Designing a minibinder for tetratricopeptide repeat domain 4

A methionine, set between a proline and a phenylalanine, lies at the heart of this site on tetratricopeptide repeat domain 4 from Oryzias sinensis. Aromatic and aliphatic side chains surround it, with acidic stretches at the margins. Every structure here is a prediction, and every binding outcome is inferred from those structures without measurement.

The target: METKGRTHSDSDDGMDEFMDKFKTQRYKNAFSENDWEQEFNKIPMFMKTAPEEIDPKNYPELACLQSIIHDDDRSPEEQAKSLKDEGNAFFKEKNYKKAIVSYTGALKKKCGDQELNAVLLTNRAASHFHLGNMRSALNDAAAAKKIKPGHLKALIRGAQCCIELHNFSEAIQWCDEGLKEHTTNEKLRELRATADKHKRAAERDARKAKVKQKK

The starting binder, a helical protein of 90 residues: SKRKLKKEFRLLMANISFLLRFLSDDEAERVRRRLRRLWRRFNRTDDEERKEELVEEVEELFEDVLERAGEFPGVDPDYVRESFAWYLRQ

The two are predicted to dock like this:
């Protein structure tokens, strides 16, 4: 069993590894003119021409500076909440594509706040729904329901998606699940009635087609 | 803010480290030891005013190192300061 006795506090914070990462031999007094330009262009503070791709193997100093500039030391929860607010702003503008990008970024933070994750999934489902991406919207609604089974917005959205996909029996199942906890919810009752009407119509059309085919 | 001070410290530390290639091995080692001590003190305090003072000490170290590196042919201290200011604004 390996002990945990080598833990350092914030004071060390990987400083030795940092300093070793950028060790180099001391430069001589001068370079040739060609070597001078090539060598200095690798160092960010002297760089005249930026590379097209920042490969840490070839530009470790530039990669280091980019990492510091873009580092965000907020908790995953704080980062996810900020991205949720950004996504909500895009959603309000009806920019559903950018809203989805923001909500997806928030979910990628893998924060432990399950209530937040259910809201993010439900909001992304709504964004997909407005774009006509009904299968993606349904997948997100189902994931939100798995996290929070009684989540009304997820249940409503899932039923709506099923109706748009012509999966009317499944839409009824979504509504019935929601009505177990939300017994008086008018939207779920309305969706259930709509799905049932379409289901009966689809069954009638199928019977008529079978009769016509026997001829 | 403490987050901005930490970012500035890290940018200073990185730029100082990149300049150490223009110093002798003894000079570079002394700078590394000073950076190590300043970084430890920065991380041990929660006082924003104290953190600001430590960043000012690192800024002074940056200027000392830059002056020494400026003796090397082709090093332009004003260009380096401009580059650093650009990164700080990001």

Each round mutates the incumbent, the best design so far, and is compared with it.

1. Is Gly74→Phe, at a loop residue that grazes target Trp36 and Phe40, a predicted improvement? No, it is on par, and the starting design stays. The new ring rests against both aromatics, but binder Met13 loses touch with target Phe18, which may offset the gain.

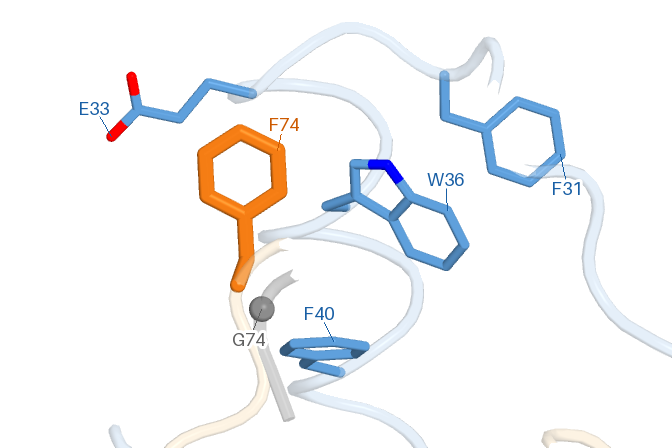
Gly74→Phe beside target Phe31, Glu33, Trp36 and Phe40, with the old side chain gray, the new one orange and target residues blue. Each close-up shows one of several predicted models, with close polar atoms joined by dashes; the discussion ignores those that don't recur across predictions.

2. In helix 1, Ser17 brushes target Phe18, Met19 and Phe22, while binder Phe18 lies against target Phe22, Pro44, Met45, Glu61 and Leu65. Does Ser17→Asp/Phe18→Tyr increase predicted binding, decrease it or leave it unchanged? It decreases it, and no reliable pose emerges. Burying a carboxylate among nonpolar groups is probably costly, though the tyrosine may share the blame.

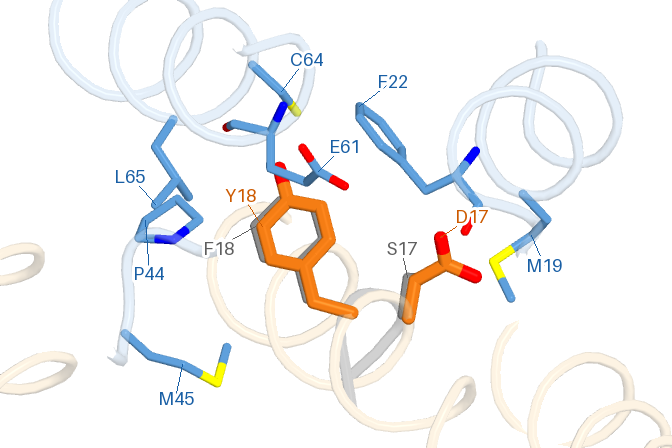
Ser17→Asp/Phe18→Tyr laid onto the earlier design's pose, near target Met19, Phe22, Pro44, Met45, Glu61 and Leu65.

3. Ser17→Leu/Phe18→Gln/Asn43→Tyr/Ser83→Asn alters the same pair, plus a helix 2 residue grazing target Ser11 and a helix 4 residue against target Met45. How well is this binder expected to bind? Probably better than before, and it becomes the incumbent. Leu17 nestles against target Phe18, Met19 and Phe22, and Gln18 hydrogen-bonds to the Met45 backbone. Tyr43 meets Ser11, while Asn83 loosens from Met45. Fuller nonpolar contact and a satisfied amide could explain the gain, but no mutation is isolated.

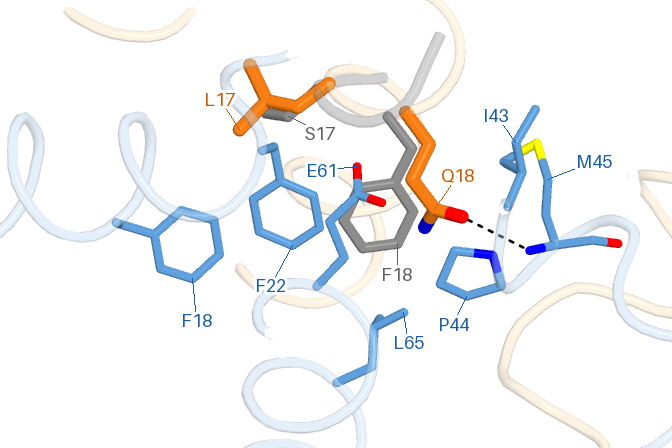
Phe18→Gln/Ser17→Leu among target Phe18, Phe22, Ile43, Pro44, Met45, Glu61 and Leu65.

4. In helix 1, Lys4 skims target Asp73, and Lys7 lies along Ile68 and Ile69, hydrogen-bonding to the Ile69 and Asp71 backbones. Is Lys4→Val/Lys7→Arg expected to keep, gain or lose binding? It likely keeps it, and the incumbent stands. Val4 makes no lasting contact and Arg7 retains only Ile68, so those hydrogen bonds seem dispensable.

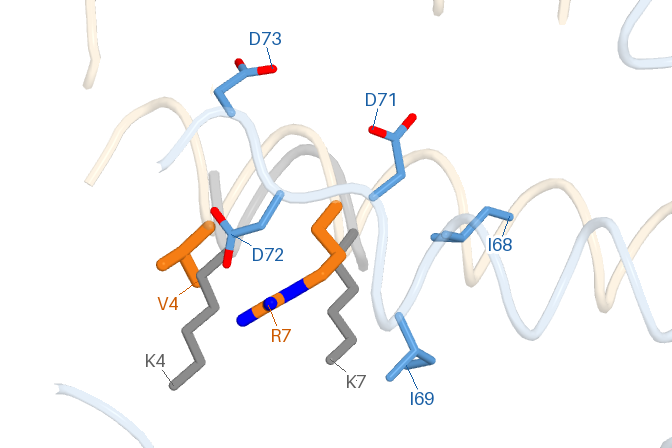
Lys7→Arg/Lys4→Val beside target Ile68, Ile69, Asp71, Asp72 and Asp73.

5. Does Arg44→Lys, at a helix 2 position with no regular target contact, affect predicted binding? It doesn't appear to, and it is set aside. Lysine keeps the charge and only grazes target Ser11.

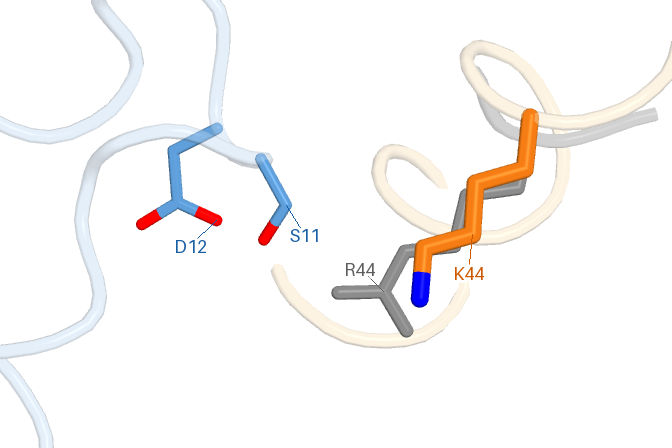
Arg44→Lys near target Ser11 and Asp12.

6. Leu19 in helix 1 touches target Met45, and Arg36 in helix 2 lies over target Met15 and Met19, forming a salt bridge with Asp16. Is Leu19→Val/Arg36→Leu predicted to be better, worse or a tie? Worse. Both replacements keep their methionine contacts, but the salt bridge goes and binder Leu35 leaves Met19. The lost charge pair may matter, as may valine's poorer fit to a helix.

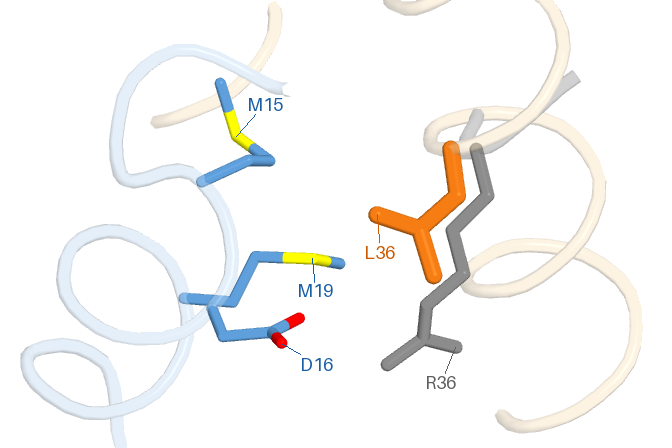
Arg36→Leu beside target Met15, Asp16 and Met19.

7. Loop residue Phe72 contacts target Tyr27, Asn29 and Phe31, and Tyr79 in helix 4 contacts target Phe46. Is Phe72→Trp/Tyr79→Arg a predicted improvement on the incumbent? No, it is level and is not kept. Trp72 holds Tyr27 and Asn29, while Arg79 finds no steady partner. Binder Tyr87 and Gln90 reach target Ile69, perhaps compensating for contacts that Lys7 loses there.

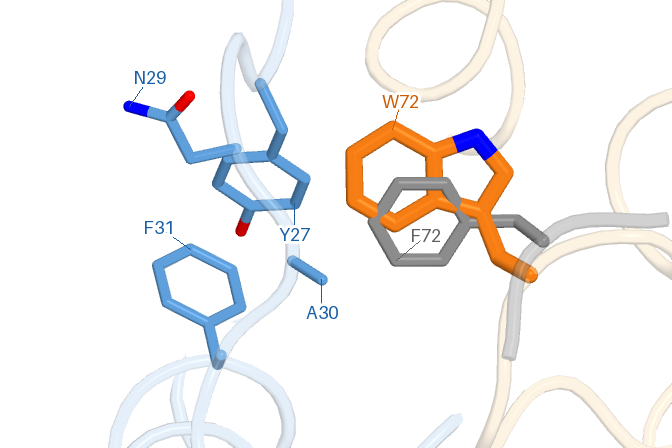
Phe72→Trp beside target Tyr27, Asn29, Ala30 and Phe31.

8. Lys7→Asp/Ala14→Thr/Leu20→Tyr/Tyr79→Phe changes the lysine by target Ile68, Ile69 and Asp71, an alanine against target Phe18, Phe22 and Leu65, a leucine with no steady contact, and the tyrosine on target Phe46. Is predicted binding increased, decreased or unchanged? Greatly decreased. Asp7 now faces the like charge of Asp71. Thr14 and Phe79 keep their neighbours, and Tyr20 skims target Arg26. Repulsion is a plausible cause, as is crowding by the branched threonine, but the effects cannot be separated.

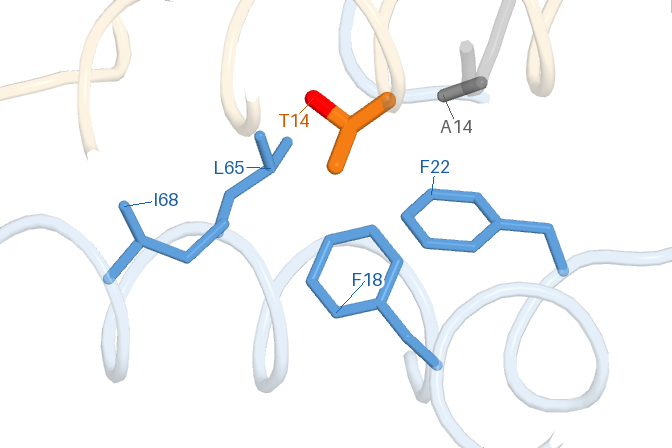
Ala14→Thr among target Phe18, Phe22, Leu65 and Ile68.

9. After Leu23→Gln, at a loop residue that brushes target Arg26, how well is the binder expected to bind? Probably about as well as before, so the incumbent remains. Glutamine touches Arg26 just as lightly, suggesting that little depends on this side chain.

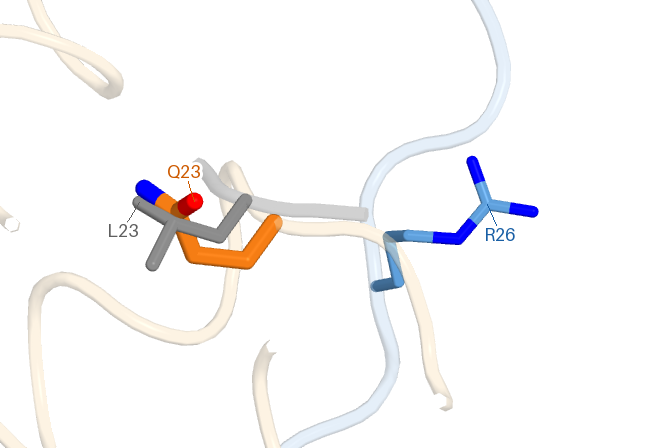
Leu23→Gln beside target Arg26.

10. The next loop residue, Ser24, also skims target Arg26. Is Ser24→Leu expected to keep, gain or lose binding? It likely keeps it, without displacing the incumbent. Leucine finds no lasting partner. Around target Met15 and Phe18, helix 2 gains contacts as helix 1 sheds some, which may balance out.

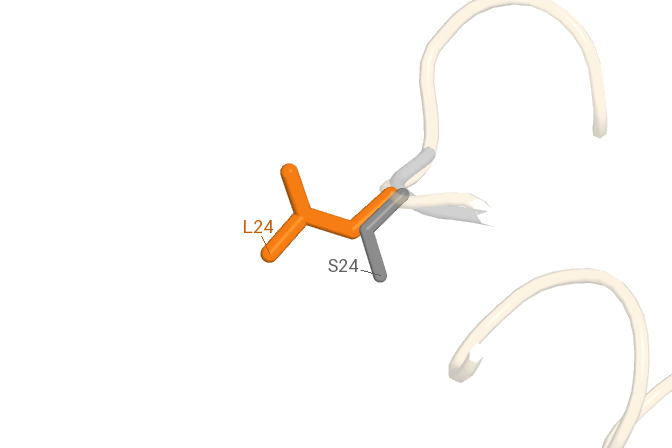
Ser24→Leu with the old binder laid onto the new pose, and no target residue close enough to draw.

11. Does Phe84→Leu, in a loop position without steady target contact, affect predicted binding? Apparently not, and phenylalanine stays. The leucine only brushes target Met45, probably too lightly to matter.

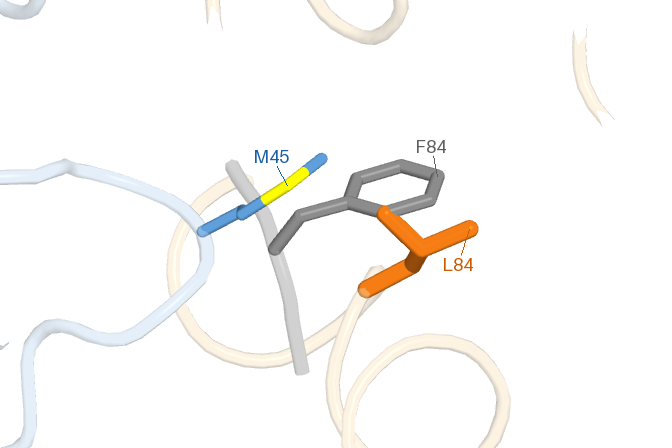
Phe84→Leu near target Met45.

12. Gly74→Phe returns on the present incumbent, where the glycine still grazes target Trp36 and Phe40. Is it predicted to be better, worse or a tie? Better, and it is carried forward. The ring covers both aromatics and also reaches target Ser32 and Glu33. Since it only tied in round 1, its value seems to depend on the round 3 mutations, perhaps through how they seat the binder.

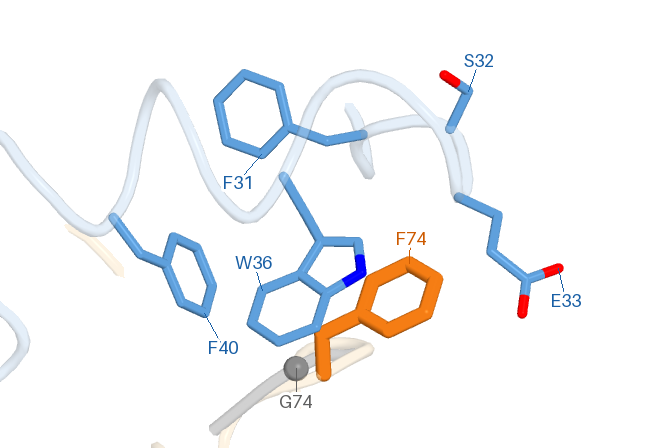
Gly74→Phe among target Phe31, Ser32, Glu33, Trp36 and Phe40.

13. Along helix 1, Leu11 touches target Ile68, Leu17 covers target Phe18, Met19 and Phe22, and Gln18 bonds to the target Met45 backbone. Arg21 lies against target Thr24, Tyr27 and Ile43 and pairs with Glu61. Is Leu11→Tyr/Leu17→Phe/Gln18→Asn/Arg21→Lys a predicted improvement? No, it is a large step backward, with no dependable pose. The rings may be too bulky and the shorter polar side chains may miss their partners, though no single culprit can be named.

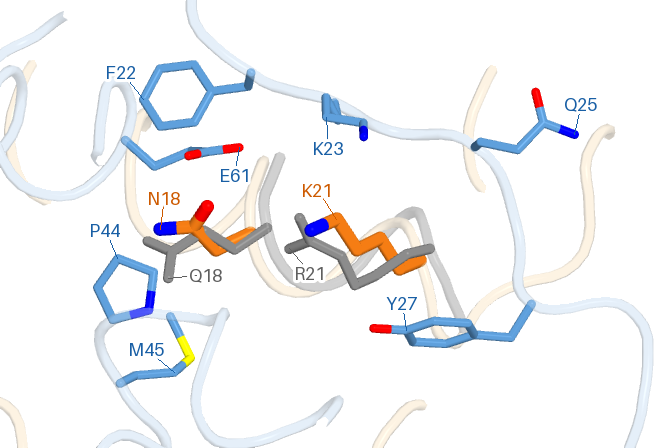
Arg21→Lys/Gln18→Asn with target Phe22, Lys23, Gln25, Tyr27, Pro44, Met45 and Glu61.

14. Lys6 in helix 1 forms a salt bridge with target Asp13. Does Lys6→Arg raise predicted binding, lower it or leave it unchanged? It leaves it unchanged and is not adopted. Arginine gives up the bridge and just grazes target Asp71, so this peripheral charge pair probably contributes little.

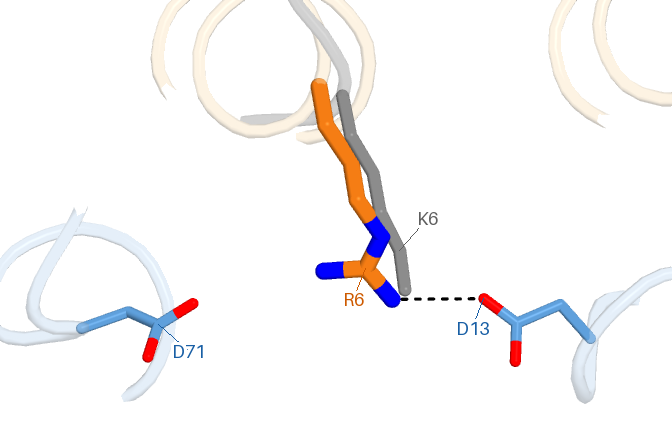
Lys6→Arg with target Asp13 and Asp71.

15. Arg32 in helix 2 skims target Met19, and Tyr79 rests on target Phe46. After Arg32→Leu/Tyr79→His, how well is the binder expected to bind? Probably better than before, making this the new incumbent. Neither new residue holds a steady target contact, so the benefit looks indirect. Binder Leu11 gains target Ile69, Trp39 gains target Phe18, and Arg40 pairs with target Asp12, while the Lys6 salt bridge and some methionine contacts go. The contacts don't show which mutation helps.

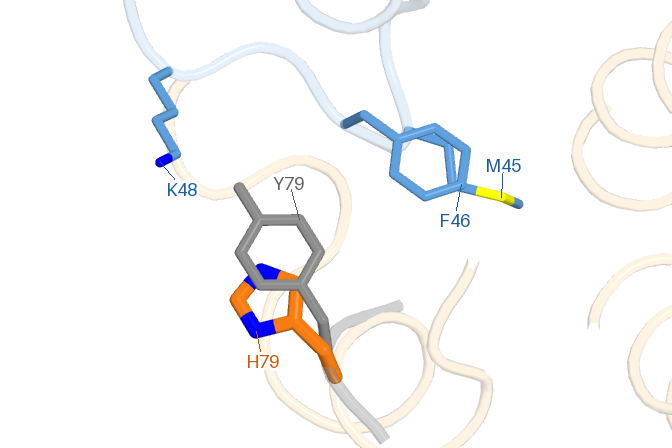
Tyr79→His near target Met45, Phe46 and Lys48.

16. Binder Phe22 in helix 1 sits among target Tyr27, Phe40, Ile43 and Phe46. Is Phe22→Asn expected to keep, gain or lose binding? It likely loses a great deal, and no trustworthy pose remains. A small polar amide presumably cannot fill this aromatic pocket. As the only mutation, it singles out Phe22 as a predicted anchor.

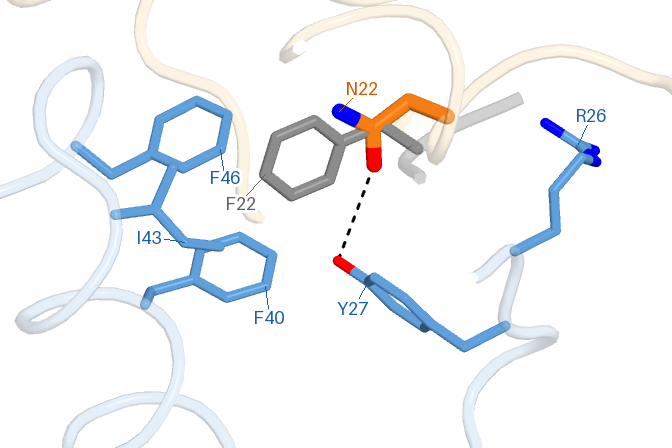
Phe22→Asn among target Arg26, Tyr27, Phe40, Ile43 and Phe46.

17. Leu20 brushes target Arg26, and Arg21 pairs with target Glu61 while its backbone bonds to that of Tyr27. Arg40 pairs with target Asp12, and Phe72 touches target Tyr27, Ala30 and Phe31. Does Leu20→Asn/Arg21→Tyr/Arg40→Met/Phe72→Ile affect predicted binding? It seems to: binding weakens sharply. Asn20 still brushes Arg26, but Tyr21 lies against target Lys23 and Ile43 without the salt bridge or backbone bond. Met40 only grazes target Asp10, and Ile72 loses its hold. These losses probably add up.

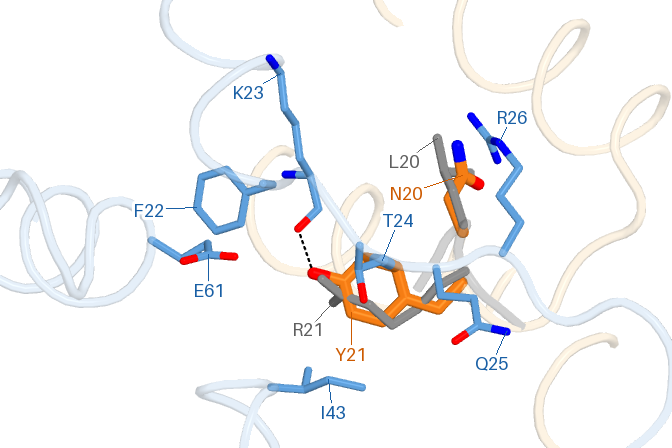
Arg21→Tyr/Leu20→Asn with target Phe22, Lys23, Thr24, Gln25, Arg26, Ile43 and Glu61.

The best design overall comes from round 15 and carries Ser17→Leu/Phe18→Gln/Arg32→Leu/Asn43→Tyr/Gly74→Phe/Tyr79→His/Ser83→Asn. It is predicted to bind far better than the start, with a confidently modelled interface.

Its sequence: SKRKLKKEFRLLMANILQLLRFLSDDEAERVLRRLRRLWRRFYRTDDEERKEELVEEVEELFEDVLERAGEFPFVDPDHVRENFAWYLRQ

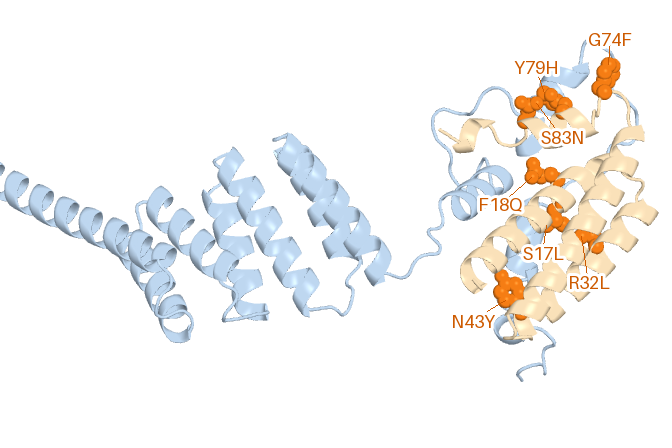
The final complex, with the target pale blue, the binder pale orange and side chains that differ from the start as orange spheres.

What does this target want from a binder? The predictions most clearly favor a large nonpolar side chain, phenylalanine here, at binder position 22, in the pocket of target Tyr27, Phe40, Ile43 and Phe46. Given the rest of this interface, they also favor phenylalanine at 74, against target Trp36 and Phe40.

The evidence for other positions comes from combined mutations. It favors leucine at binder position 17 against target Phe18, Met19 and Phe22, glutamine at 18 to reach the target Met45 backbone, and arginine at 21 to pair with target Glu61. It also supports keeping a small residue at 14, an aromatic at 72, and positive charges at 7, 36 and 40 near the target's acidic margins.

The predictions argue against acids at binder positions 7 and 17, a small polar residue at 22, and reshaping the helix 1 contact face wholesale. The substitutions tried at positions 4, 6, 23, 24, 44 and 84 make little predicted difference.